The target was a Ner winged helix-turn-helix DNA-binding domain-containing protein from Desulfovibrionaceae.

Target sequence: MSWQATKERAELGSKRCFYSMRIHEALRRNGRSAAVVAYEIGVSREAVSATILGKNHSERVLNALRSAGVPEKYLFDPRRVEAAGKEAAA

Starting minibinder, 93 residues: SYKDELLEIFLRFLDLVEKYEKEGKLKKVLKEVLAPDVQQEILSKASNKYEVMLLGMKVAVEVAQKYQPKIAEEFKKIFEEFKAVLEKYKAAQ

The predicted pose of the binder on its target:
Amino acid sequence: MSWQATKERAELGSKRCFYSMRIHEALRRNGRSAAVVAYEIGVSREAVSATILGKNHSERVLNALRSAGVPEKYLFDPRRVEAAGKEAAA
Amino acid sequence: SYKDELLEIFLRFLDLVEKYEKEGKLKKVLKEVLAPDVQQEILSKASNKYEVMLLGMKVAVEVAQKYQPKIAEEFKKIFEEFKAVLEKYKAAQ
């Protein structure tokens, strides 16, 4: 179901966008920022921002945000959600 | 600073959203606000992150007026506060 998986990923992006300031709040609480995350993983600030705003779902960025202390409930990570949903019948 | 003020106002908005979401009062509101086409339109119109916040709150107020008018009034107060500070920030640039 690639079209349904695409829709579900778009919905996750919309949720991350709406709650994106919680991501920034969590980073600041842990002494970090989007700019620091970008520097540490070797991507542009725009690349980090694009994932935070739900425009895409970079595994590298989401993993870095998680490692920097962002709670899972604000990441809306398709790999975590898709893994839970793929426990379908064999 | 105006930037700090804007962030704090928006965080209060999210506090209120999460409060009413826990109470089960925002299911229809959030379904419409968080629809991908709605969020994509916000992102296409906004020139910066403060405009994303402003437009996001505006949509939340408009949708809440349909299903939860008293909550919409609370959202509107926060939205107007944010808008007023954003205007001051823009004038200071």

The site was largely helical, with the target's Phe18, Tyr19 and Met21 offering aromatic and nonpolar surface beside the charged Arg22, Glu25 and Arg28. The binder laid its first helix along these residues and brought its second against the target's Phe18. Its third helix reached the target's Ala10, Glu11 and Leu53, and its fourth met Met21. All structures and effects on binding described here were computed, and none was tested by experiment.

## Mutant 1: positions 39 and 67

The binder's glutamine 39, which lay against the target's Ser14, was changed to arginine, as was tyrosine 67, which had no lasting contact. The pair was computed to be neutral, and the starting design remained the parent sequence. Arg39 reached the target's Cys17 as well as Ser14, while binder Glu18 stopped packing against target Tyr74. These small differences may have offset each other.

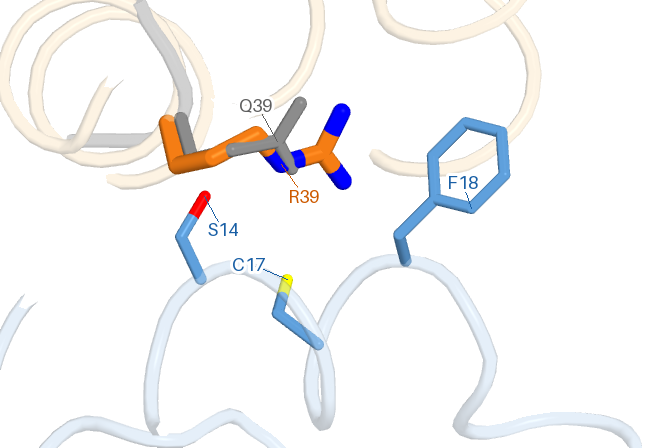
Glutamine 39 to arginine beside target Ser14, Cys17 and Phe18, with the old side chain gray, the new one orange and target residues blue. These views use one predicted model apiece and draw its polar contacts as dashes; a bond that most other predictions lack is treated as absent in the text.

## Mutant 2: positions 63 and 70

Valine 63 to lysine and lysine 70 to glutamate altered binder residues without a steady partner on the target. The result was computed to be unfavorable. Neither new residue engaged the target, yet binder Phe13 lost contact with target Phe18, suggesting an indirect effect through the binder's fold.

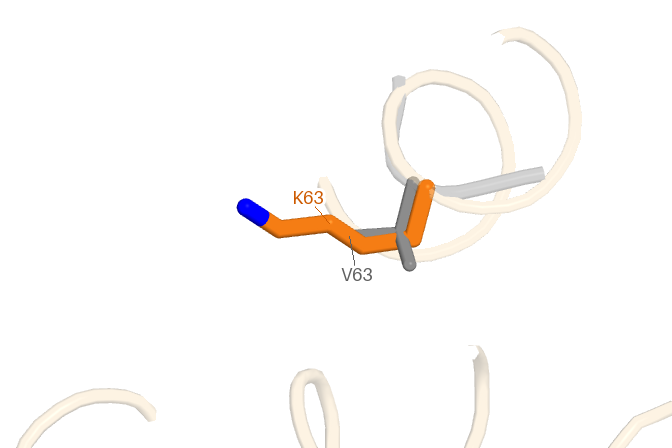
Valine 63 to lysine, with no target residue near enough to show.

## Mutant 3: positions 15 and 18

Aspartate 15 to histidine and glutamate 18 to lysine replaced the binder's salt-bridge partners for target Arg22. Glu18 had also touched the target's Tyr19 and hydrogen-bonded to its Tyr74. These swaps were computed to be strongly unfavorable, and no reliable binding arrangement emerged. Removing both carboxylates and placing a positive charge near the arginine probably turned attraction into repulsion.

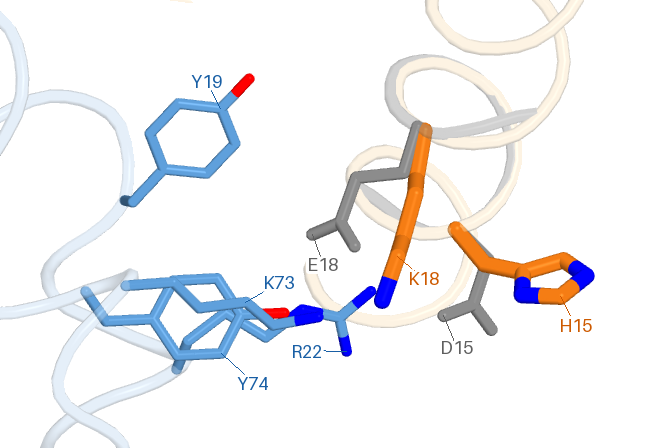
Glutamate 18 to lysine and aspartate 15 to histidine, overlaid on the parent's pose beside target Tyr19, Arg22, Lys73 and Tyr74.

## Mutant 4: positions 11 and 30

This mutant took the binder's leucine 11 to asparagine and leucine 30 to tyrosine. The former had rested on the target's Met21 and Glu25, the latter on its Phe18. The combination was computed to be highly unfavorable, leaving the binder's placement uncertain. Lost nonpolar surface at 11 or crowding at 30 could have been responsible.

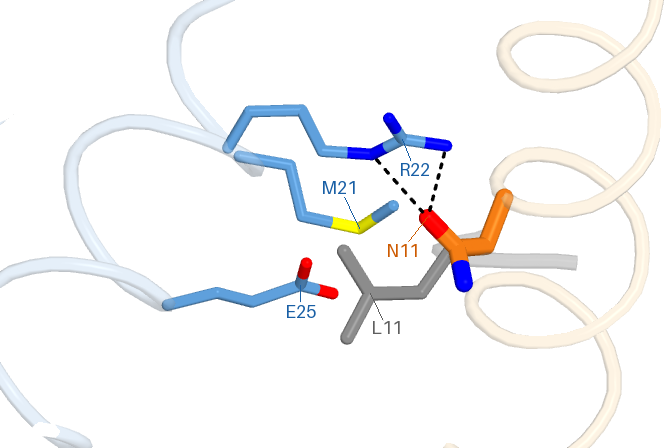
Leucine 11 to asparagine near target Met21, Arg22 and Glu25.

## Mutant 5: positions 21 and 36

The binder's glutamate 21, hydrogen-bonded to target Tyr19, became glutamine, and proline 36, against target Ala10 and Glu11, became threonine. Together they were computed to be unfavorable. Both new residues kept the old interactions, so the contacts did not explain the decline.

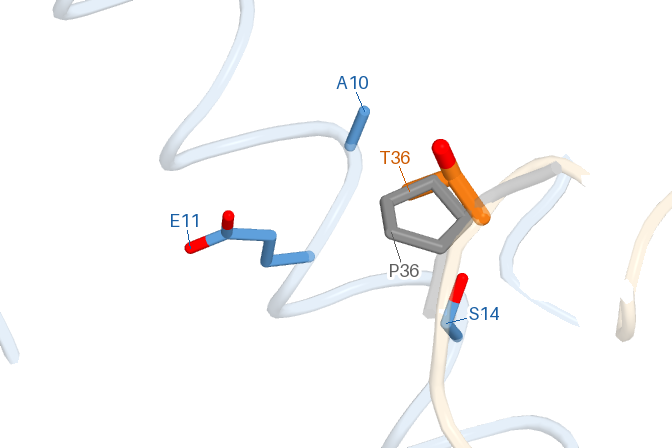
Proline 36 to threonine beside target Ala10, Glu11 and Ser14.

## Mutant 6: positions 21 and 49

Glutamate 21 to aspartate shortened the binder's hydrogen-bonding partner for target Tyr19, while lysine 49 to isoleucine changed a residue with no persistent contact. The effect was computed to be strongly unfavorable, and the complex could not be modeled with confidence. Aspartate may have lacked the reach, or the branched isoleucine may have fitted poorly in the fourth helix.

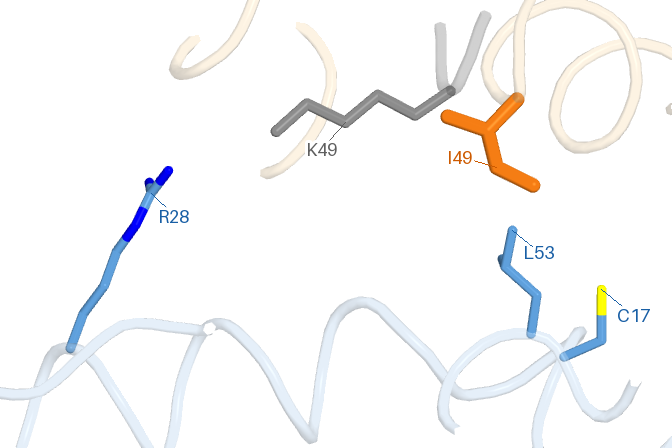
Lysine 49 to isoleucine, overlaid on the parent's pose with target Cys17, Arg28 and Leu53.

## Mutant 7: positions 14 and 34

Leucine 14 to alanine was paired with leucine 34 to glutamine. Binder Leu14 had touched the target's Tyr19 and Arg22, and binder Leu34 the target's Lys15 and Phe18. Computed to be very unfavorable, the mutant had no dependable bound position. Both swaps removed hydrophobic surface, which probably left the target's aromatic rings poorly covered.

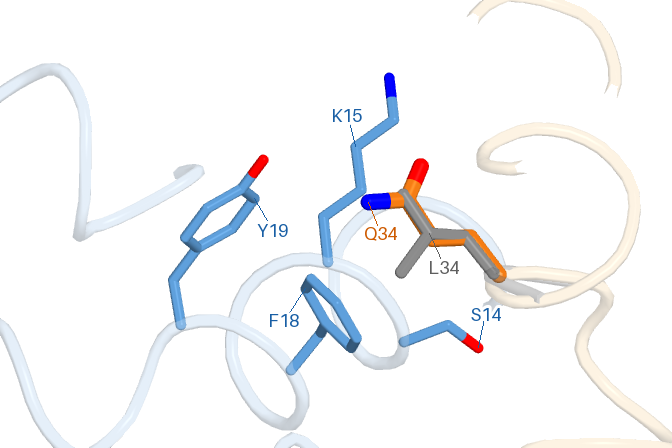
Leucine 34 to glutamine, superimposed on the parent's pose near target Ser14, Lys15, Phe18 and Tyr19.

## Mutant 8: positions 48 and 74

The binder's asparagine 48, in a loop, went to aspartate, and glutamate 74, in the fifth helix, to glutamine. Neither had touched the target consistently. The swaps were computed to make essentially no difference, and the parent sequence was retained. Both positions stayed out of the interface, which may explain their tolerance.

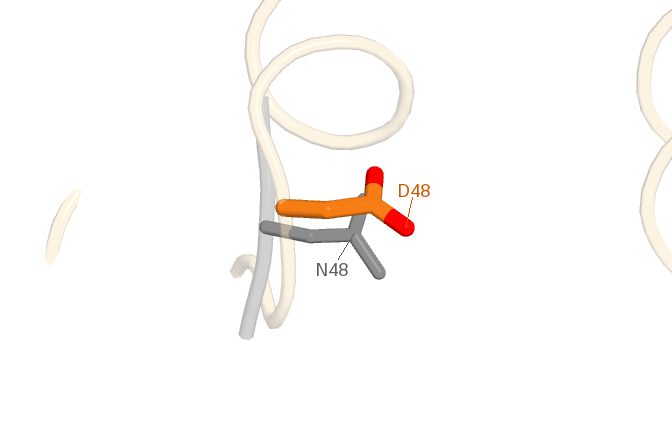
Asparagine 48 to aspartate, with no target residue within drawing range.

## Mutant 9: positions 11 and 36

Leucine 11 to tyrosine changed the binder residue facing target Met21 and Glu25, and proline 36 to serine the one facing target Ala10 and Glu11. This pairing was computed to be unfavorable. The tyrosine kept leucine's partners, but the serine reached only Ala10. A small polar side chain may have covered that patch too thinly, although the tyrosine could also have contributed.

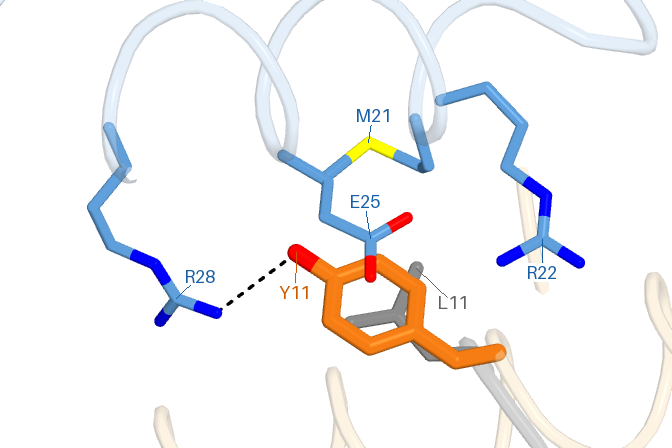
Leucine 11 to tyrosine among target Met21, Arg22, Glu25 and Arg28.

## Mutant 10: positions 33 and 35

The binder's valine 33, which pressed against target Phe18, and alanine 35, which only grazed target Ser14, were both changed to tyrosine. The outcome was computed to be markedly unfavorable, with no trustworthy docking geometry. A large ring at 33 may have overcrowded the space around Phe18, though its effect could not be separated from that at 35.

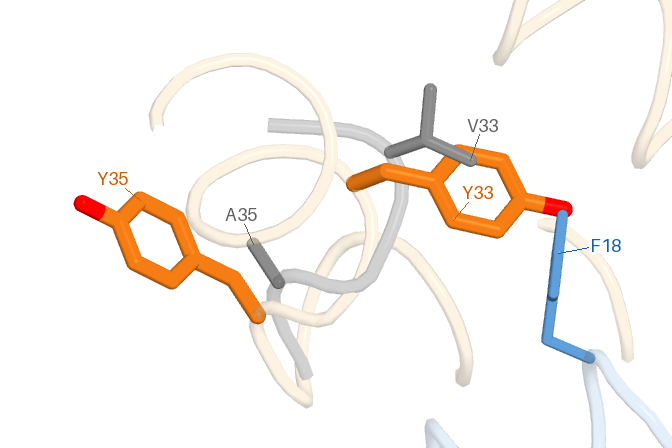
Valine 33 to tyrosine and alanine 35 to tyrosine, with target Phe18.

## Mutant 11: positions 17 and 49

Valine 17 to phenylalanine enlarged another binder neighbor of target Phe18, and lysine 49 to isoleucine again replaced a residue lacking steady contact. The mutant was computed to be strongly unfavorable. Ile49 reached target Met21 and Phe17 touched target Phe18, but the binder's Phe13 and Leu30 both lost that ring. The bulkier residue plausibly displaced them, though isoleucine 49, shared with mutant 6, also remained suspect.

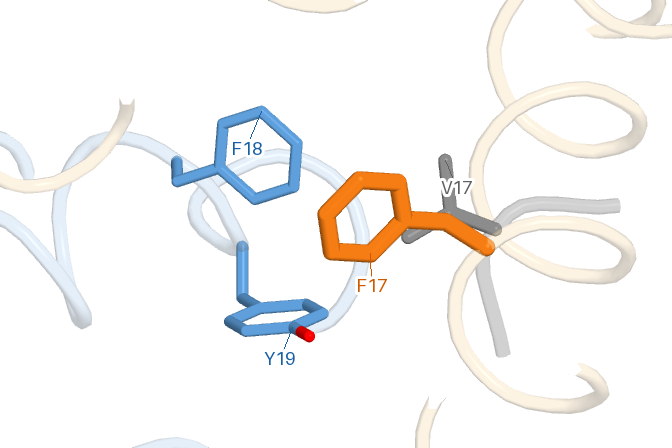
Valine 17 to phenylalanine beside target Phe18 and Tyr19.

## Mutant 12: positions 3 and 53

Lysine 3 to glutamate accompanied methionine 53 to glutamine. The binder's Lys3 had no regular target partner, while its Met53 lay against target Met21. These swaps were computed to be favorable, and both were carried into the new parent sequence. Gln53 still touched Met21 and Glu3 remained unengaged, so the contacts offered no clear cause. A more negative binder may have suited the arginine-bearing site.

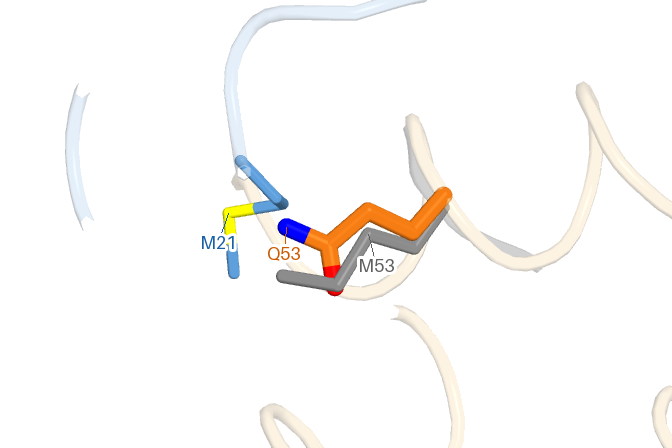
Methionine 53 to glutamine next to target Met21.

## Mutant 13: positions 11 and 13

In the binder's first helix, leucine 11 went to arginine and phenylalanine 13 to valine. The leucine had contacted target Met21 and Glu25, and the phenylalanine target Phe18. Relative to the new parent sequence, the change was computed to be highly unfavorable. Arg11 formed a salt bridge with target Glu25 but left Met21 and approached the like-charged Arg22, while binder Val13 fell short of the target. Repulsion and lost packing probably outweighed the new ion pair.

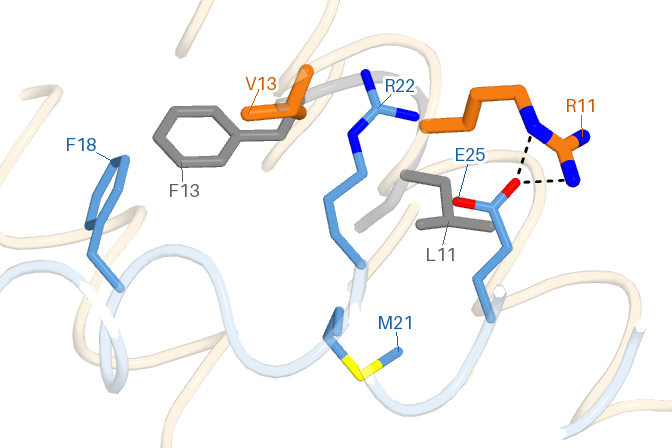
Leucine 11 to arginine and phenylalanine 13 to valine, with target Phe18, Met21, Arg22 and Glu25.

## Mutant 14: positions 43 and 53

The binder's leucine 43, set against target Cys17, Leu53 and Lys55, was changed to phenylalanine, and its glutamine 53, against target Met21, to aspartate. The pair was computed to be very unfavorable, and the mode of binding was unresolved. The ring may have been too large, or a short, charged side chain ill suited to the nonpolar methionine.

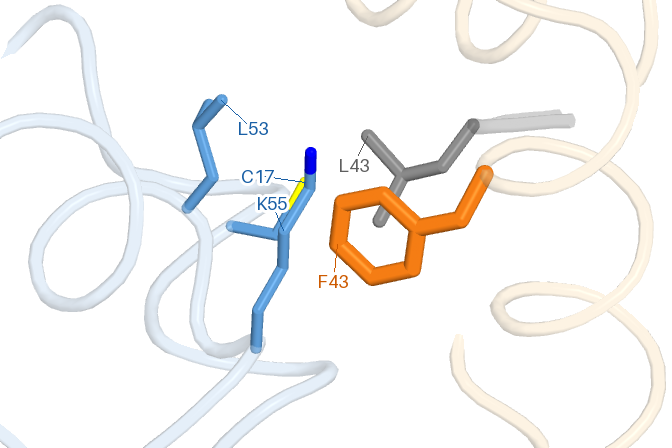
Leucine 43 to phenylalanine beside target Cys17, Leu53 and Lys55.

## Mutant 15: positions 10 and 36

Phenylalanine 10 to leucine altered a binder contact with target Met21, and proline 36 to histidine one with target Ala10 and Glu11. Their joint effect was computed to be unfavorable. The leucine held on to Met21, whereas the histidine touched only Ala10. As with serine at this position, losing the target's Glu11 may have contributed.

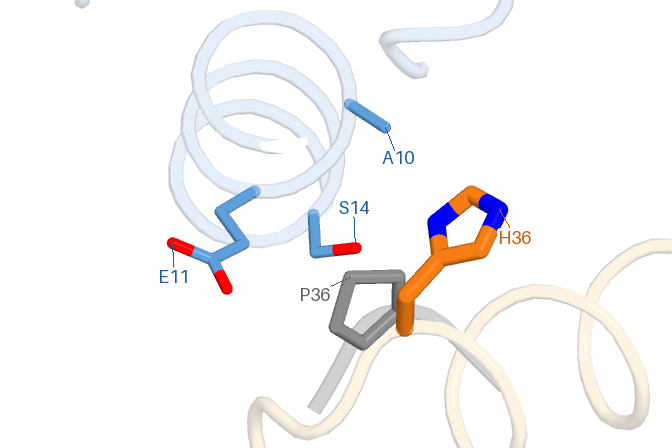
Proline 36 to histidine near target Ala10, Glu11 and Ser14.

## Mutant 16: positions 4 and 15

Aspartate 4 to glutamine and aspartate 15 to tyrosine replaced binder residues that, in this parent sequence, formed salt bridges with target Arg28 and Arg22, respectively. The mutant was computed to be strongly unfavorable and could not be placed reliably on the target. As in mutant 3, the likely cost was weaker charge complementarity.

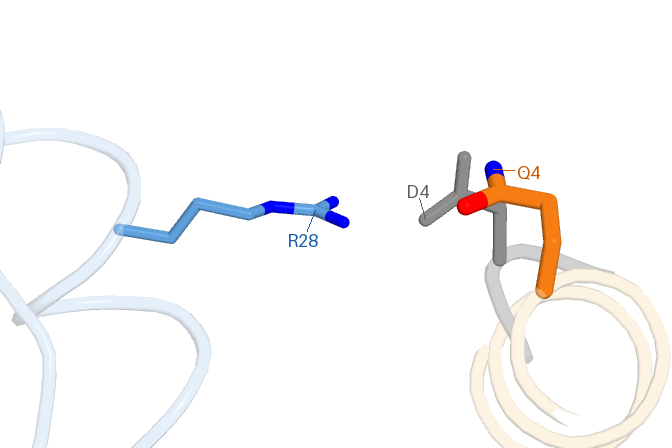
Aspartate 4 to glutamine beside target Arg28.

## Mutant 17: positions 11 and 30

The binder's leucine 11, on target Met21 and Glu25, became histidine, and leucine 30, on target Phe18, became alanine. This was computed to be sharply unfavorable. His11 hydrogen-bonded to target Arg22 and kept Glu25 but gave up Met21. Binder Ala30 no longer reached the target, and the salt bridge from binder Asp4 to target Arg28 disappeared. The new hydrogen bond apparently could not repay these losses.

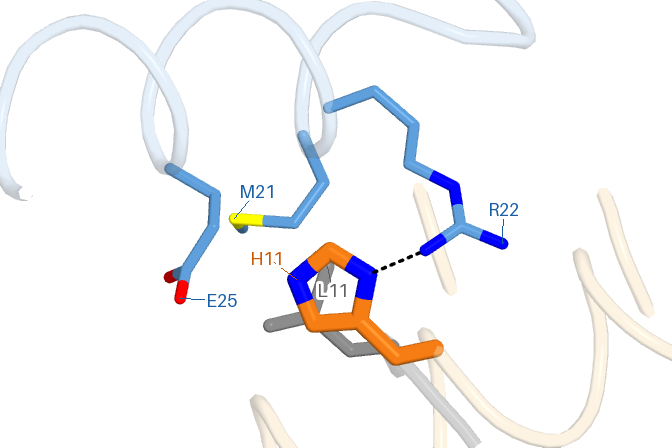
Leucine 11 to histidine with target Met21, Arg22 and Glu25.

## Mutant 18: positions 10 and 36

Phenylalanine 10 to alanine trimmed a binder residue touching target Met21, while proline 36 to leucine replaced the one touching target Ala10 and Glu11. The combination was computed to be strongly favorable and became the parent sequence. Both new residues kept those partners. The binder's Lys49 now met target Met21 and His24, and its Val52 met target Leu53, although its Leu43 left target Cys17.

Removing the ring may have let the fourth helix settle closer, as leucine at 10 apparently had not. At 36, leucine may have supplied nonpolar surface that threonine, serine and histidine lacked. Neither swap was examined alone, so the credit belonged to the pair.

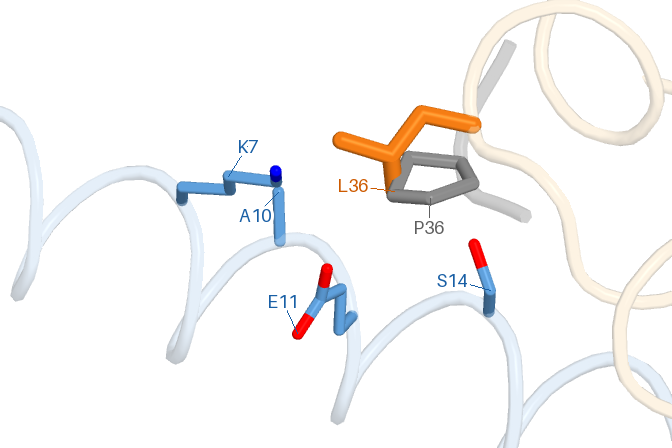
Proline 36 to leucine beside target Lys7, Ala10, Glu11 and Ser14.

## The resulting design and the site's preferences

Mutant 18 was the best design overall, with predicted binding far more favorable than at the start. It carried lysine 3 to glutamate, phenylalanine 10 to alanine, proline 36 to leucine and methionine 53 to glutamine.

Final sequence: SYEDELLEIALRFLDLVEKYEKEGKLKKVLKEVLALDVQQEILSKASNKYEVQLLGMKVAVEVAQKYQPKIAEEFKKIFEEFKAVLEKYKAAQ

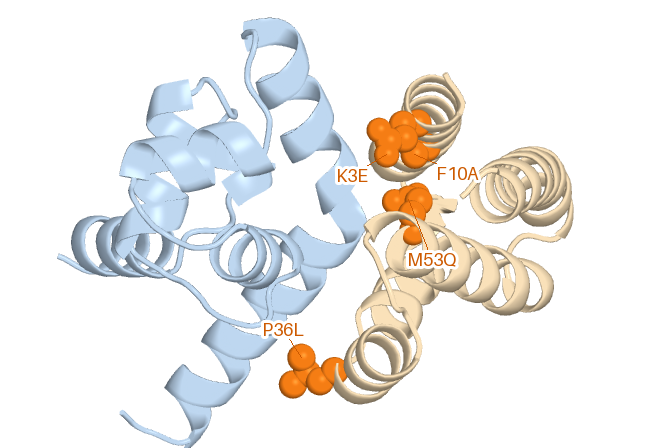
The final complex, with the target pale blue, the binder pale orange and side chains that differ from the start as orange spheres.

The predictions favored a closely fitted nonpolar center. The binder's Phe13, Leu14, Val17, Leu30, Val33 and Leu34 surrounded target Phe18, while its Leu7, Ala10 and Leu11 covered target Met21 with help from binder Lys49, Tyr50 and Gln53. Aliphatic residues also served at the margins, with binder Leu36 on target Ala10 and Glu11, and binder Leu43 and Val52 on target Leu53. Alongside this packing, the models favored carboxylates at binder positions 15 and 18 for target Arg22, and at position 4 for target Arg28.

Because every swap came with another, the rules for single positions remained inferences. Predicted binding suffered in mutants that removed those acids, shrank or enlarged the residues around target Phe18, replaced binder Leu11 or Lys49, put a polar residue at 36, or combined a ring at 43 with an acid at 53. The best-rated binder had a small side chain at 10, a hydrophobic one at 36, snug packing around the target's Phe18 and Met21, and negative charge facing its arginines.